Student: The target is an archaeal cysteine hydrolase, or possibly one domain of it: MTNVEFYGKNVNLDKTGIVLVDMQYSYLKEYSLKDVFFMREAQKDILQIAVDKNYPLGVLESIWDKRTDSELRDLINNVQRKKYFKKEKMDGFSNEKLYPWLKKMNLETLCFMGIHTNQCVLETAKSAKDYGFHIILARQLTKGIASSKNFFKSINWFRYNGVYTKNYKEIVELLNKK

The starting minibinder is: NREPTPKERKEQGKKVIKAIKYALKKYAKELDEEDREDFGAIRNLFFIDGISYKEFQDNVKVVLETSVGPNVPYGEVF

Here is the predicted structure of the unmutated complex.
């Protein structure tokens, strides 16, 4: 078992998984092409590690939009332990199959990425914490609606209720230690 | 707890602009491009979306605590 200290927390990499949230066409159009490009490239780095190191990957999709971004889907197809979950609400755990699958994968820690930081990512992460999961989020792996009054409150929630970093390369380094 | 008068709100707006300028100058080395965009968003939340001055201060603290640390002398910022 590979246990690593990360921001003062013990992370068991054999019990760590990735949750990709709502990287779908209409939601992505709320951001500039430049912002989407940089976020997606960072997410590809994480997905490639999931391929290389066999990390479980949960992929959340809102029923109200198209499929997950095609560049991401190309990498997701190579992940051995993956499952898609469609949701009608912001909270991904509203899909009753998500929690049993995360437990089947024997996960304790979830690295979140996707959109929107202060909507579906936040609501899903709050439920994950209530279920007892440890939460990791990096700024470059997510984007949010900064014009919303709750955006900065959401960042603060991640800072106090999980591990929040401004440098996703620290997540790359962490996940590669397995 | 009461809403500010129009005169009080105008004075708060001057403080918002001054605080942001101060923070960007004081912490230029610690703040990256995304932080600078965040200050723009916080300014717009105040002037366009009408958040309170306390909410403005709280949002500035999120950015500065994240990028600079827990020991920012907020009496100098605000």

Where do they meet?

Tutor: The binder's second and third helices flank the target's Phe152, which touches binder residues Asp38, Ala41, Ile42, Leu45, Asn59 and Val63. Nearby, acidic binder side chains pair with the target's Arg139, Lys153, Arg159 and Lys166. All structures and binding effects here come from computation, with nothing measured. Residues we number above 100 are the target's; the rest are the binder's.

Student: Does combining D38F, A41L and E55Q strengthen binding?

Tutor: No, predicted binding gets far weaker, and no reliable pose emerges. Asp38 and Glu55 form salt bridges with Arg139 and Lys153, while Ala41 rests against Ala146 and Phe152. Lost charges or added bulk could be responsible. The starting design remains the current lead.

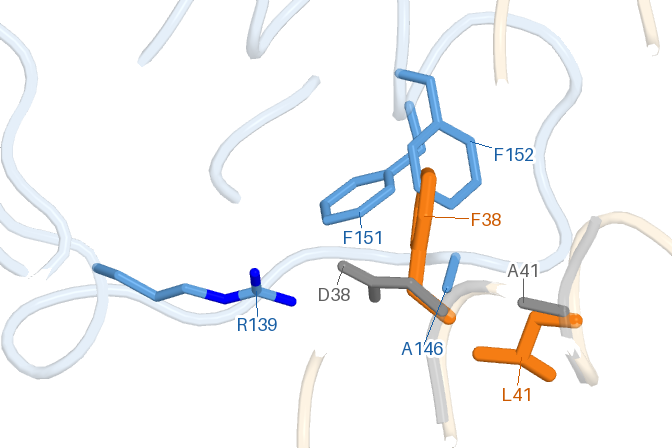
D38F and A41L overlaid on the earlier pose near Arg139, Ala146 and Phe152, with old side chains gray, new ones orange and target residues blue. Dashes in these pictures mark polar contacts in a single prediction; only those that persist from model to model count as bonds in the text.

Student: Will the target be bound less tightly after V77I?

Tutor: No, about equally tightly in the prediction. Neither side chain makes lasting target contact from this loop, so valine stays.

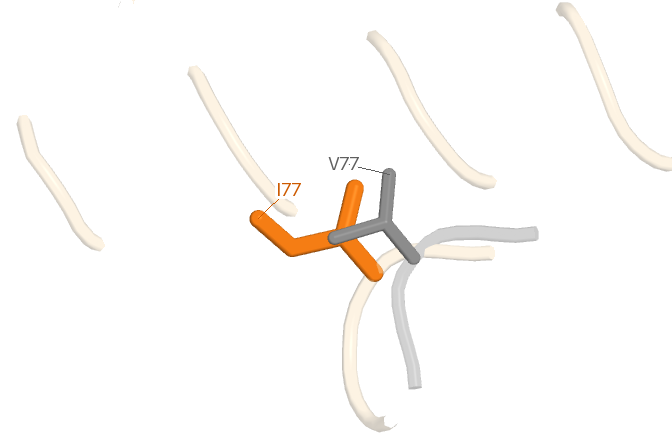
V77I, with no target residue close enough to draw.

Student: Good or bad for binding: A41N with D49K?

Tutor: Good, by prediction, and this becomes the current lead. Asn41 keeps alanine's contacts with Ala146 and Phe152. Asp49 only grazes Ser147 and Lys149, whereas Lys49 lies against Lys149 and makes a backbone hydrogen bond with it. Lysine's long hydrocarbon stem may suit that surface, though either edit could supply the gain.

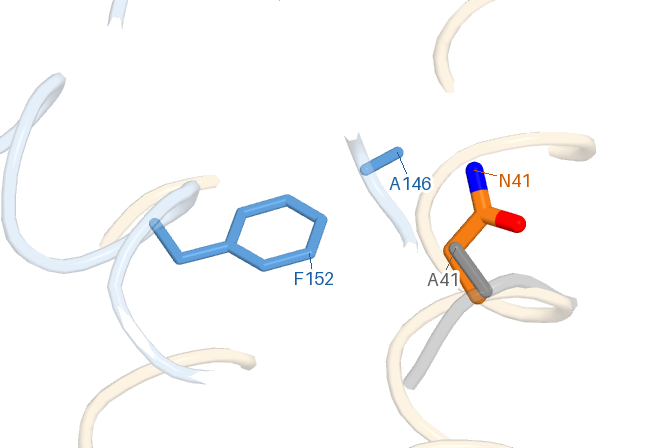
A41N beside Ala146 and Phe152.

Student: Is the D38V variant worth synthesizing for tighter binding?

Tutor: No, it is predicted to bind far worse, without a dependable pose. Asp38 both pairs with Arg139 and touches Phe152. Valine cannot form that salt bridge, which suggests the charge matters.

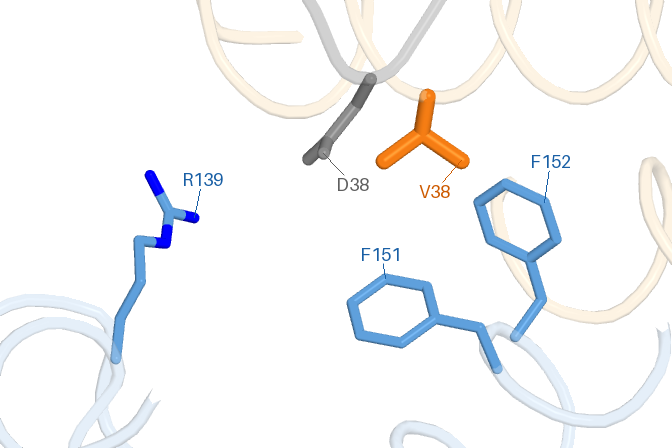
D38V near Arg139, Phe151 and Phe152.

Student: How would binding shift with P4A, N41S and K49A?

Tutor: It would likely weaken sharply. Position 4 has no stable target contact either way. Ser41 keeps Phe152 but loses Ala146, and Ala49 merely brushes Lys149, without the hydrogen bond. Glu55 also loses its bridge to Lys153. The shorter side chains plausibly leave the target loop less supported.

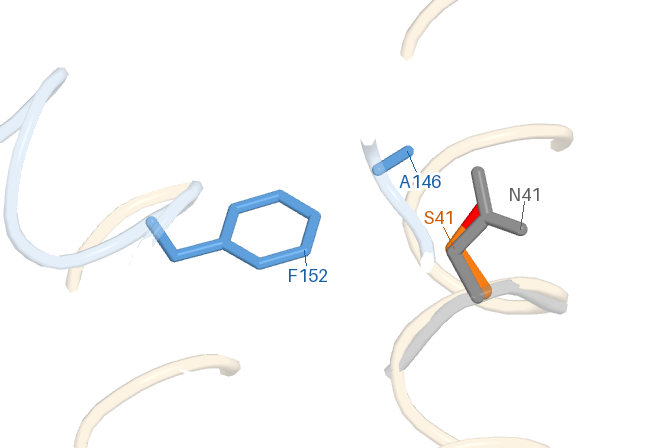
N41S beside Ala146 and Phe152.

Student: Does N59D strengthen binding?

Tutor: Yes, predicted binding strengthens, and the current lead takes Asp59. Both residues sit against Phe152 from helix 3, so the contacts don't explain the gain. A negative charge may suit nearby Lys153, although no new salt bridge appears.

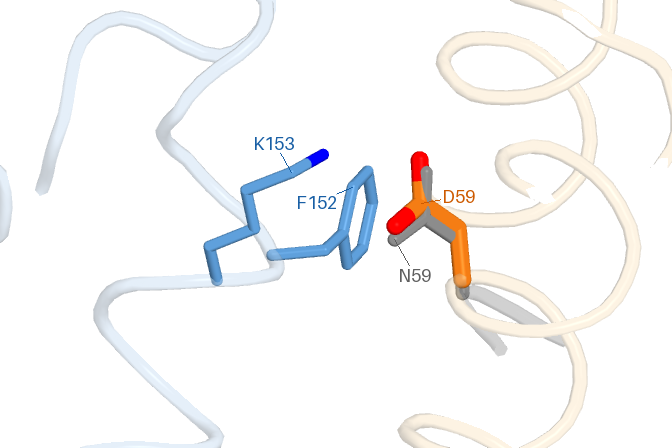
N59D near Phe152 and Lys153.

Student: On this lead, will the target be bound less tightly after V77I?

Tutor: No, the predicted grip is about equal. Position 77 still has no lasting contact, and Glu34 loses a salt bridge to Lys143 at no evident cost. The lead is unchanged.

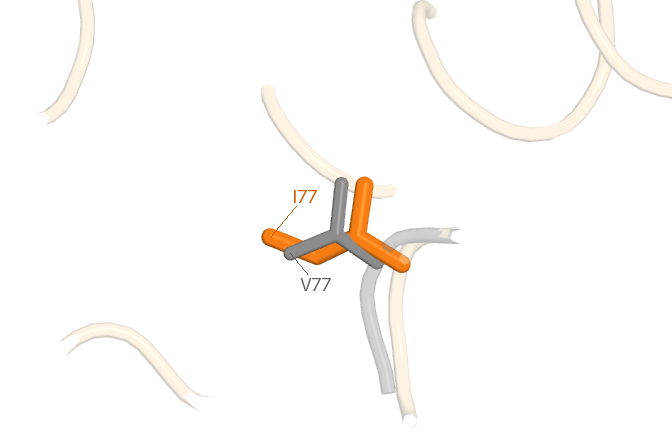
V77I, with no target residue within drawing range.

Student: Good or bad for binding: E30K, T66L and V77I together?

Tutor: Good, the prediction says, and all three enter the current lead. Thr66 touches Tyr164 and Lys166; Leu66 keeps both and also packs against Arg159. Leucine plausibly suits the aromatic ring and those hydrocarbon stems. Positions 30 and 77 stay off the interface, making T66L the likeliest contributor, but it isn't tested alone.

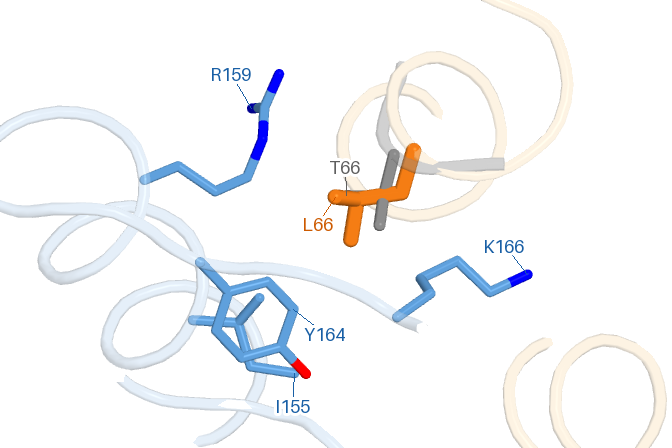
T66L among Ile155, Arg159, Tyr164 and Lys166.

Student: Is a variant with N41A and K49D worth synthesizing?

Tutor: No, its predicted binding is far worse. With the starting residues restored, position 41 loses Ala146, and position 49 keeps its backbone hydrogen bond but stops packing against Ser147 and Lys149. Leu45 picks up Lys149, apparently without compensating. This supports Asn41 and Lys49 as a pair.

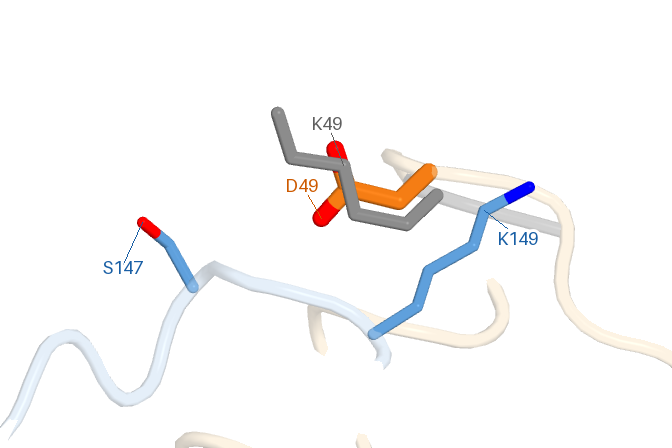
K49D beside Ser147 and Lys149.

Student: How would binding shift with D35E?

Tutor: It would probably not shift. In helix 2, Asp35 bridges to Arg139 and Lys166, while the longer Glu35 pairs only with Lys166. That lysine also loses its salt bridge with Asp32 and hydrogen bond with Ser67, so some of these polar links seem dispensable. Asp35 stays.

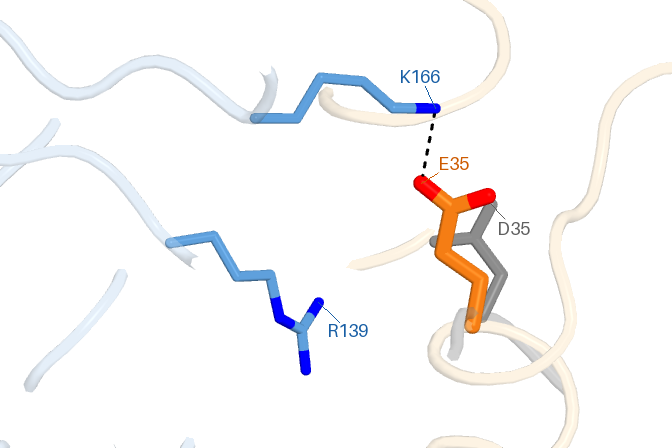
D35E near Arg139 and Lys166.

Student: Does L66D strengthen binding?

Tutor: No, modelled binding gets far weaker. Asp66 replaces leucine's packing against Arg159 with a salt bridge and still touches Tyr164 and Lys166. Val62 gains a backbone hydrogen bond with Arg159, while Ser67 loses its bond to Lys166. I infer that this spot prefers nonpolar cover: shielding a carboxylate from water can cost more than a salt bridge repays.

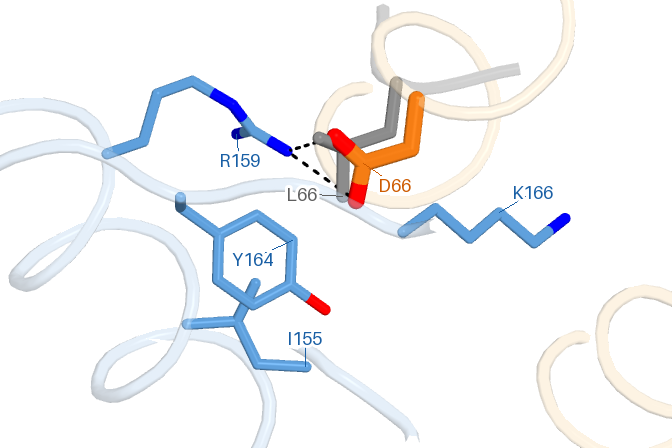
L66D among Ile155, Arg159, Tyr164 and Lys166.

Student: Will the target be bound less tightly after D32Y, I51Y and E55P?

Tutor: Yes, far less tightly by prediction, with no trustworthy pose. The edits remove the acids that pair with Lys166 and Lys153, and enlarge the loop residue touching Lys149. Proline may also disturb helix 3. This design cannot separate those effects.

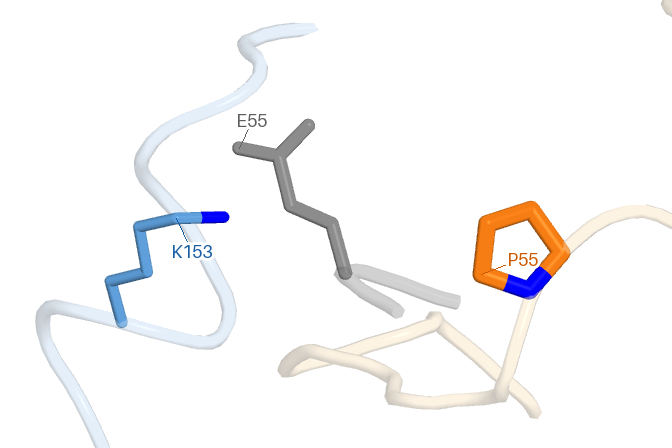
E55P overlaid on the earlier pose near Lys153.

Student: Good or bad for binding: D59Y, E65D and L66D?

Tutor: Bad, by a large predicted margin. Tyr59 keeps Phe152, adds Lys153 and hydrogen-bonds to the backbone of Lys149. Asp65 preserves glutamate's bridge to Arg159, and Asp66 adds another. However, Asn41 and Val63 lose Phe152, and Val62 loses Asn156. L66D is already costly alone, so the other edits remain hard to judge.

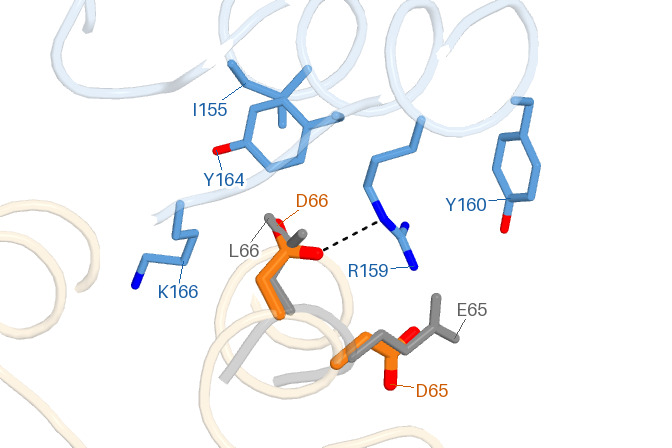
L66D and E65D near Ile155, Arg159, Tyr160, Tyr164 and Lys166.

Student: Is a variant with D38E, E65Y and L66W worth synthesizing?

Tutor: No, it is expected to bind far worse, and its placement is uncertain. Glu38 keeps the charge that pairs with Arg139 but changes its reach. Tyr65 gives up the acid facing Arg159, and tryptophan may crowd leucine's spot by Tyr164. Any of these could contribute.

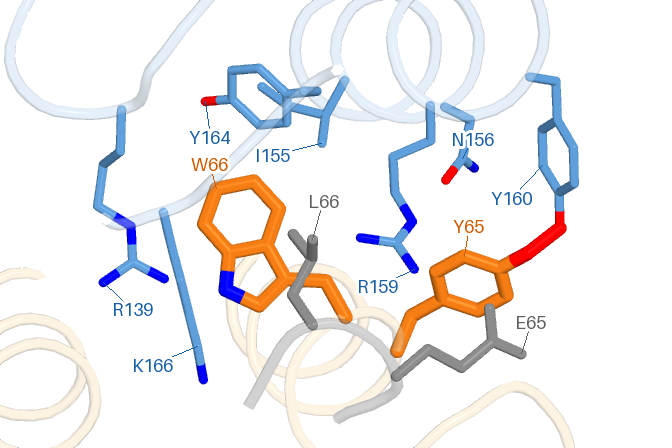
L66W and E65Y near Arg159, Tyr160, Tyr164 and Lys166.

Student: How would binding shift with L45Q?

Tutor: It would likely weaken greatly. Leu45, in helix 2, packs against Ser147 and Phe152. Glutamine instead hydrogen-bonds to the backbone of Ala146 and Ser148, and Asn41 also loses Phe152. Covering that ring seems to matter more than the new hydrogen bonds.

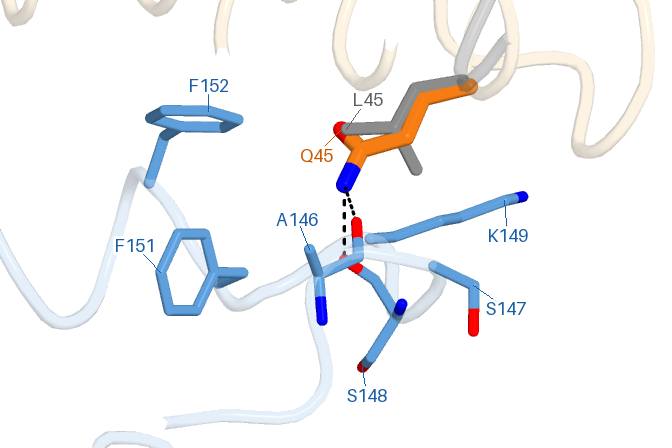
L45Q beside Ala146, Ser147, Ser148 and Phe152.

Student: Does D32Y alone strengthen binding?

Tutor: No, predicted binding gets far weaker, with no convincing pose. Asp32 pairs with Lys166 from a loop. That bridge also vanishes with D35E at little cost, so tyrosine's bulk, the missing charge or an altered loop shape may matter more than the bridge itself.

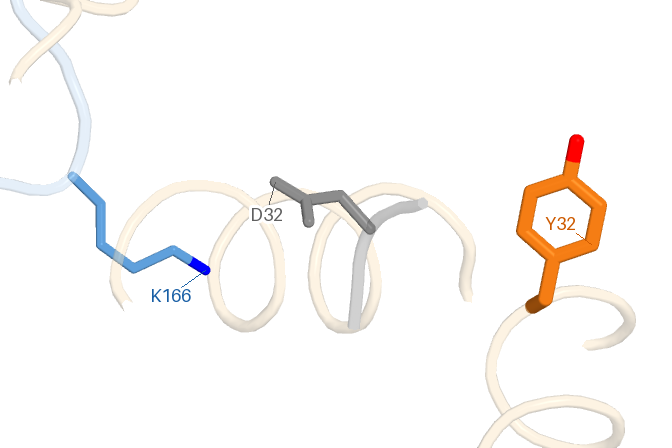
D32Y overlaid on the earlier pose near Lys166.

Student: Will the target be bound less tightly after L45Q and K49E?

Tutor: Yes, far less tightly in the model. Gln45 again trades packing for hydrogen bonds to the target's backbone. Glu49 loses lysine's hydrogen bond and hardly reaches Ser147 or Lys149, despite carrying the opposite charge to Lys149. Asn41 loses Phe152, and Val62 loses Asn156. L45Q alone could account for the drop.

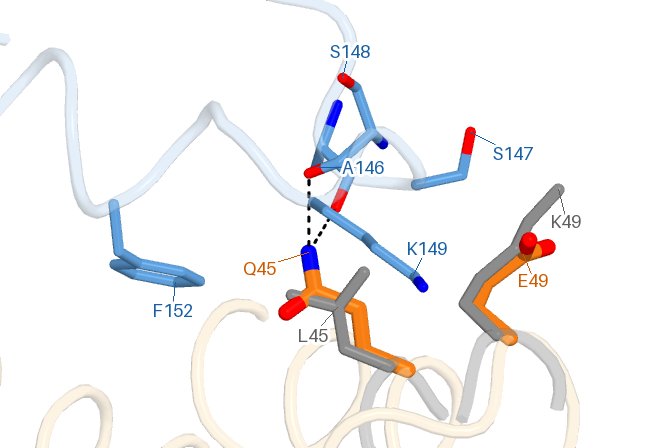
L45Q and K49E near Ala146, Ser147, Lys149 and Phe152.

Student: Good or bad for binding: E34F with D38K?

Tutor: Bad, with a large predicted loss. Both positions give up salt bridges to Arg139, though Phe34 still leans on it. Lys38 touches Phe151 and Phe152 but brings a positive charge close to Lys143. Asp32 switches from Lys166 to Arg139, apparently too little to satisfy this basic patch.

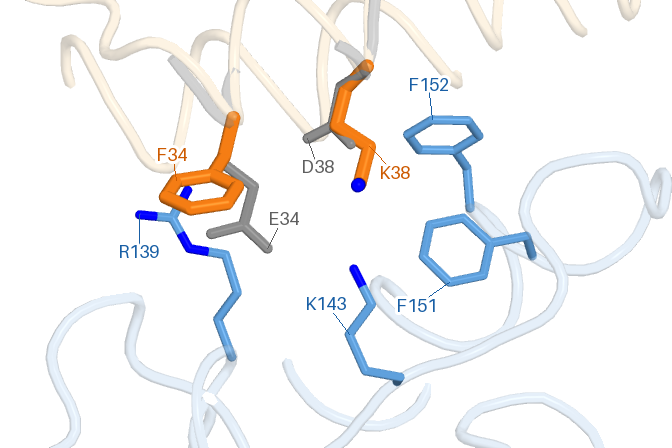
D38K and E34F near Arg139, Lys143, Phe151 and Phe152.

Student: Which design comes out best overall?

Tutor: The one carrying E30K, A41N, D49K, N59D, T66L and V77I. It has a confidently modelled interface and is predicted to bind far better than the start: NREPTPKERKEQGKKVIKAIKYALKKYAKKLDEEDREDFGNIRNLFFIKGISYKEFQDDVKVVLELSVGPNVPYGEIF

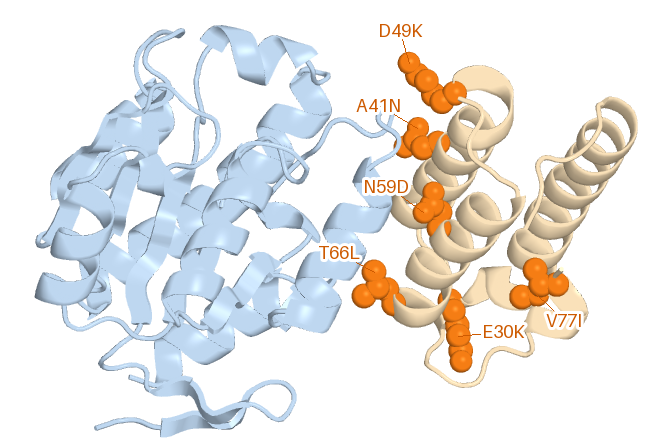
The final complex, with the target pale blue, the binder pale orange and changed side chains as orange spheres.

Student: What does this target want from a binder?

Tutor: The predictions favor nonpolar cover for Phe152, especially from Leu45, with Ile42 and Val63 alongside and Asp59 at the edge. They favor Asn41 and Lys49 together against the loop from Ala146 to Lys149, and leucine at 66 against Arg159, Tyr164 and Lys166.

They also favor acids facing the basic residues, most clearly Asp38 at Arg139. Asp32, Glu34, Glu55 and Glu65 complete that rim, though the last three are never changed alone. Position 35 accepts either acid, and 77 accepts valine or isoleucine.

They argue against removing the acid at 38, placing tyrosine at 32, or swapping the leucines at 45 and 66 for glutamine and aspartate, even when that adds a hydrogen bond or salt bridge.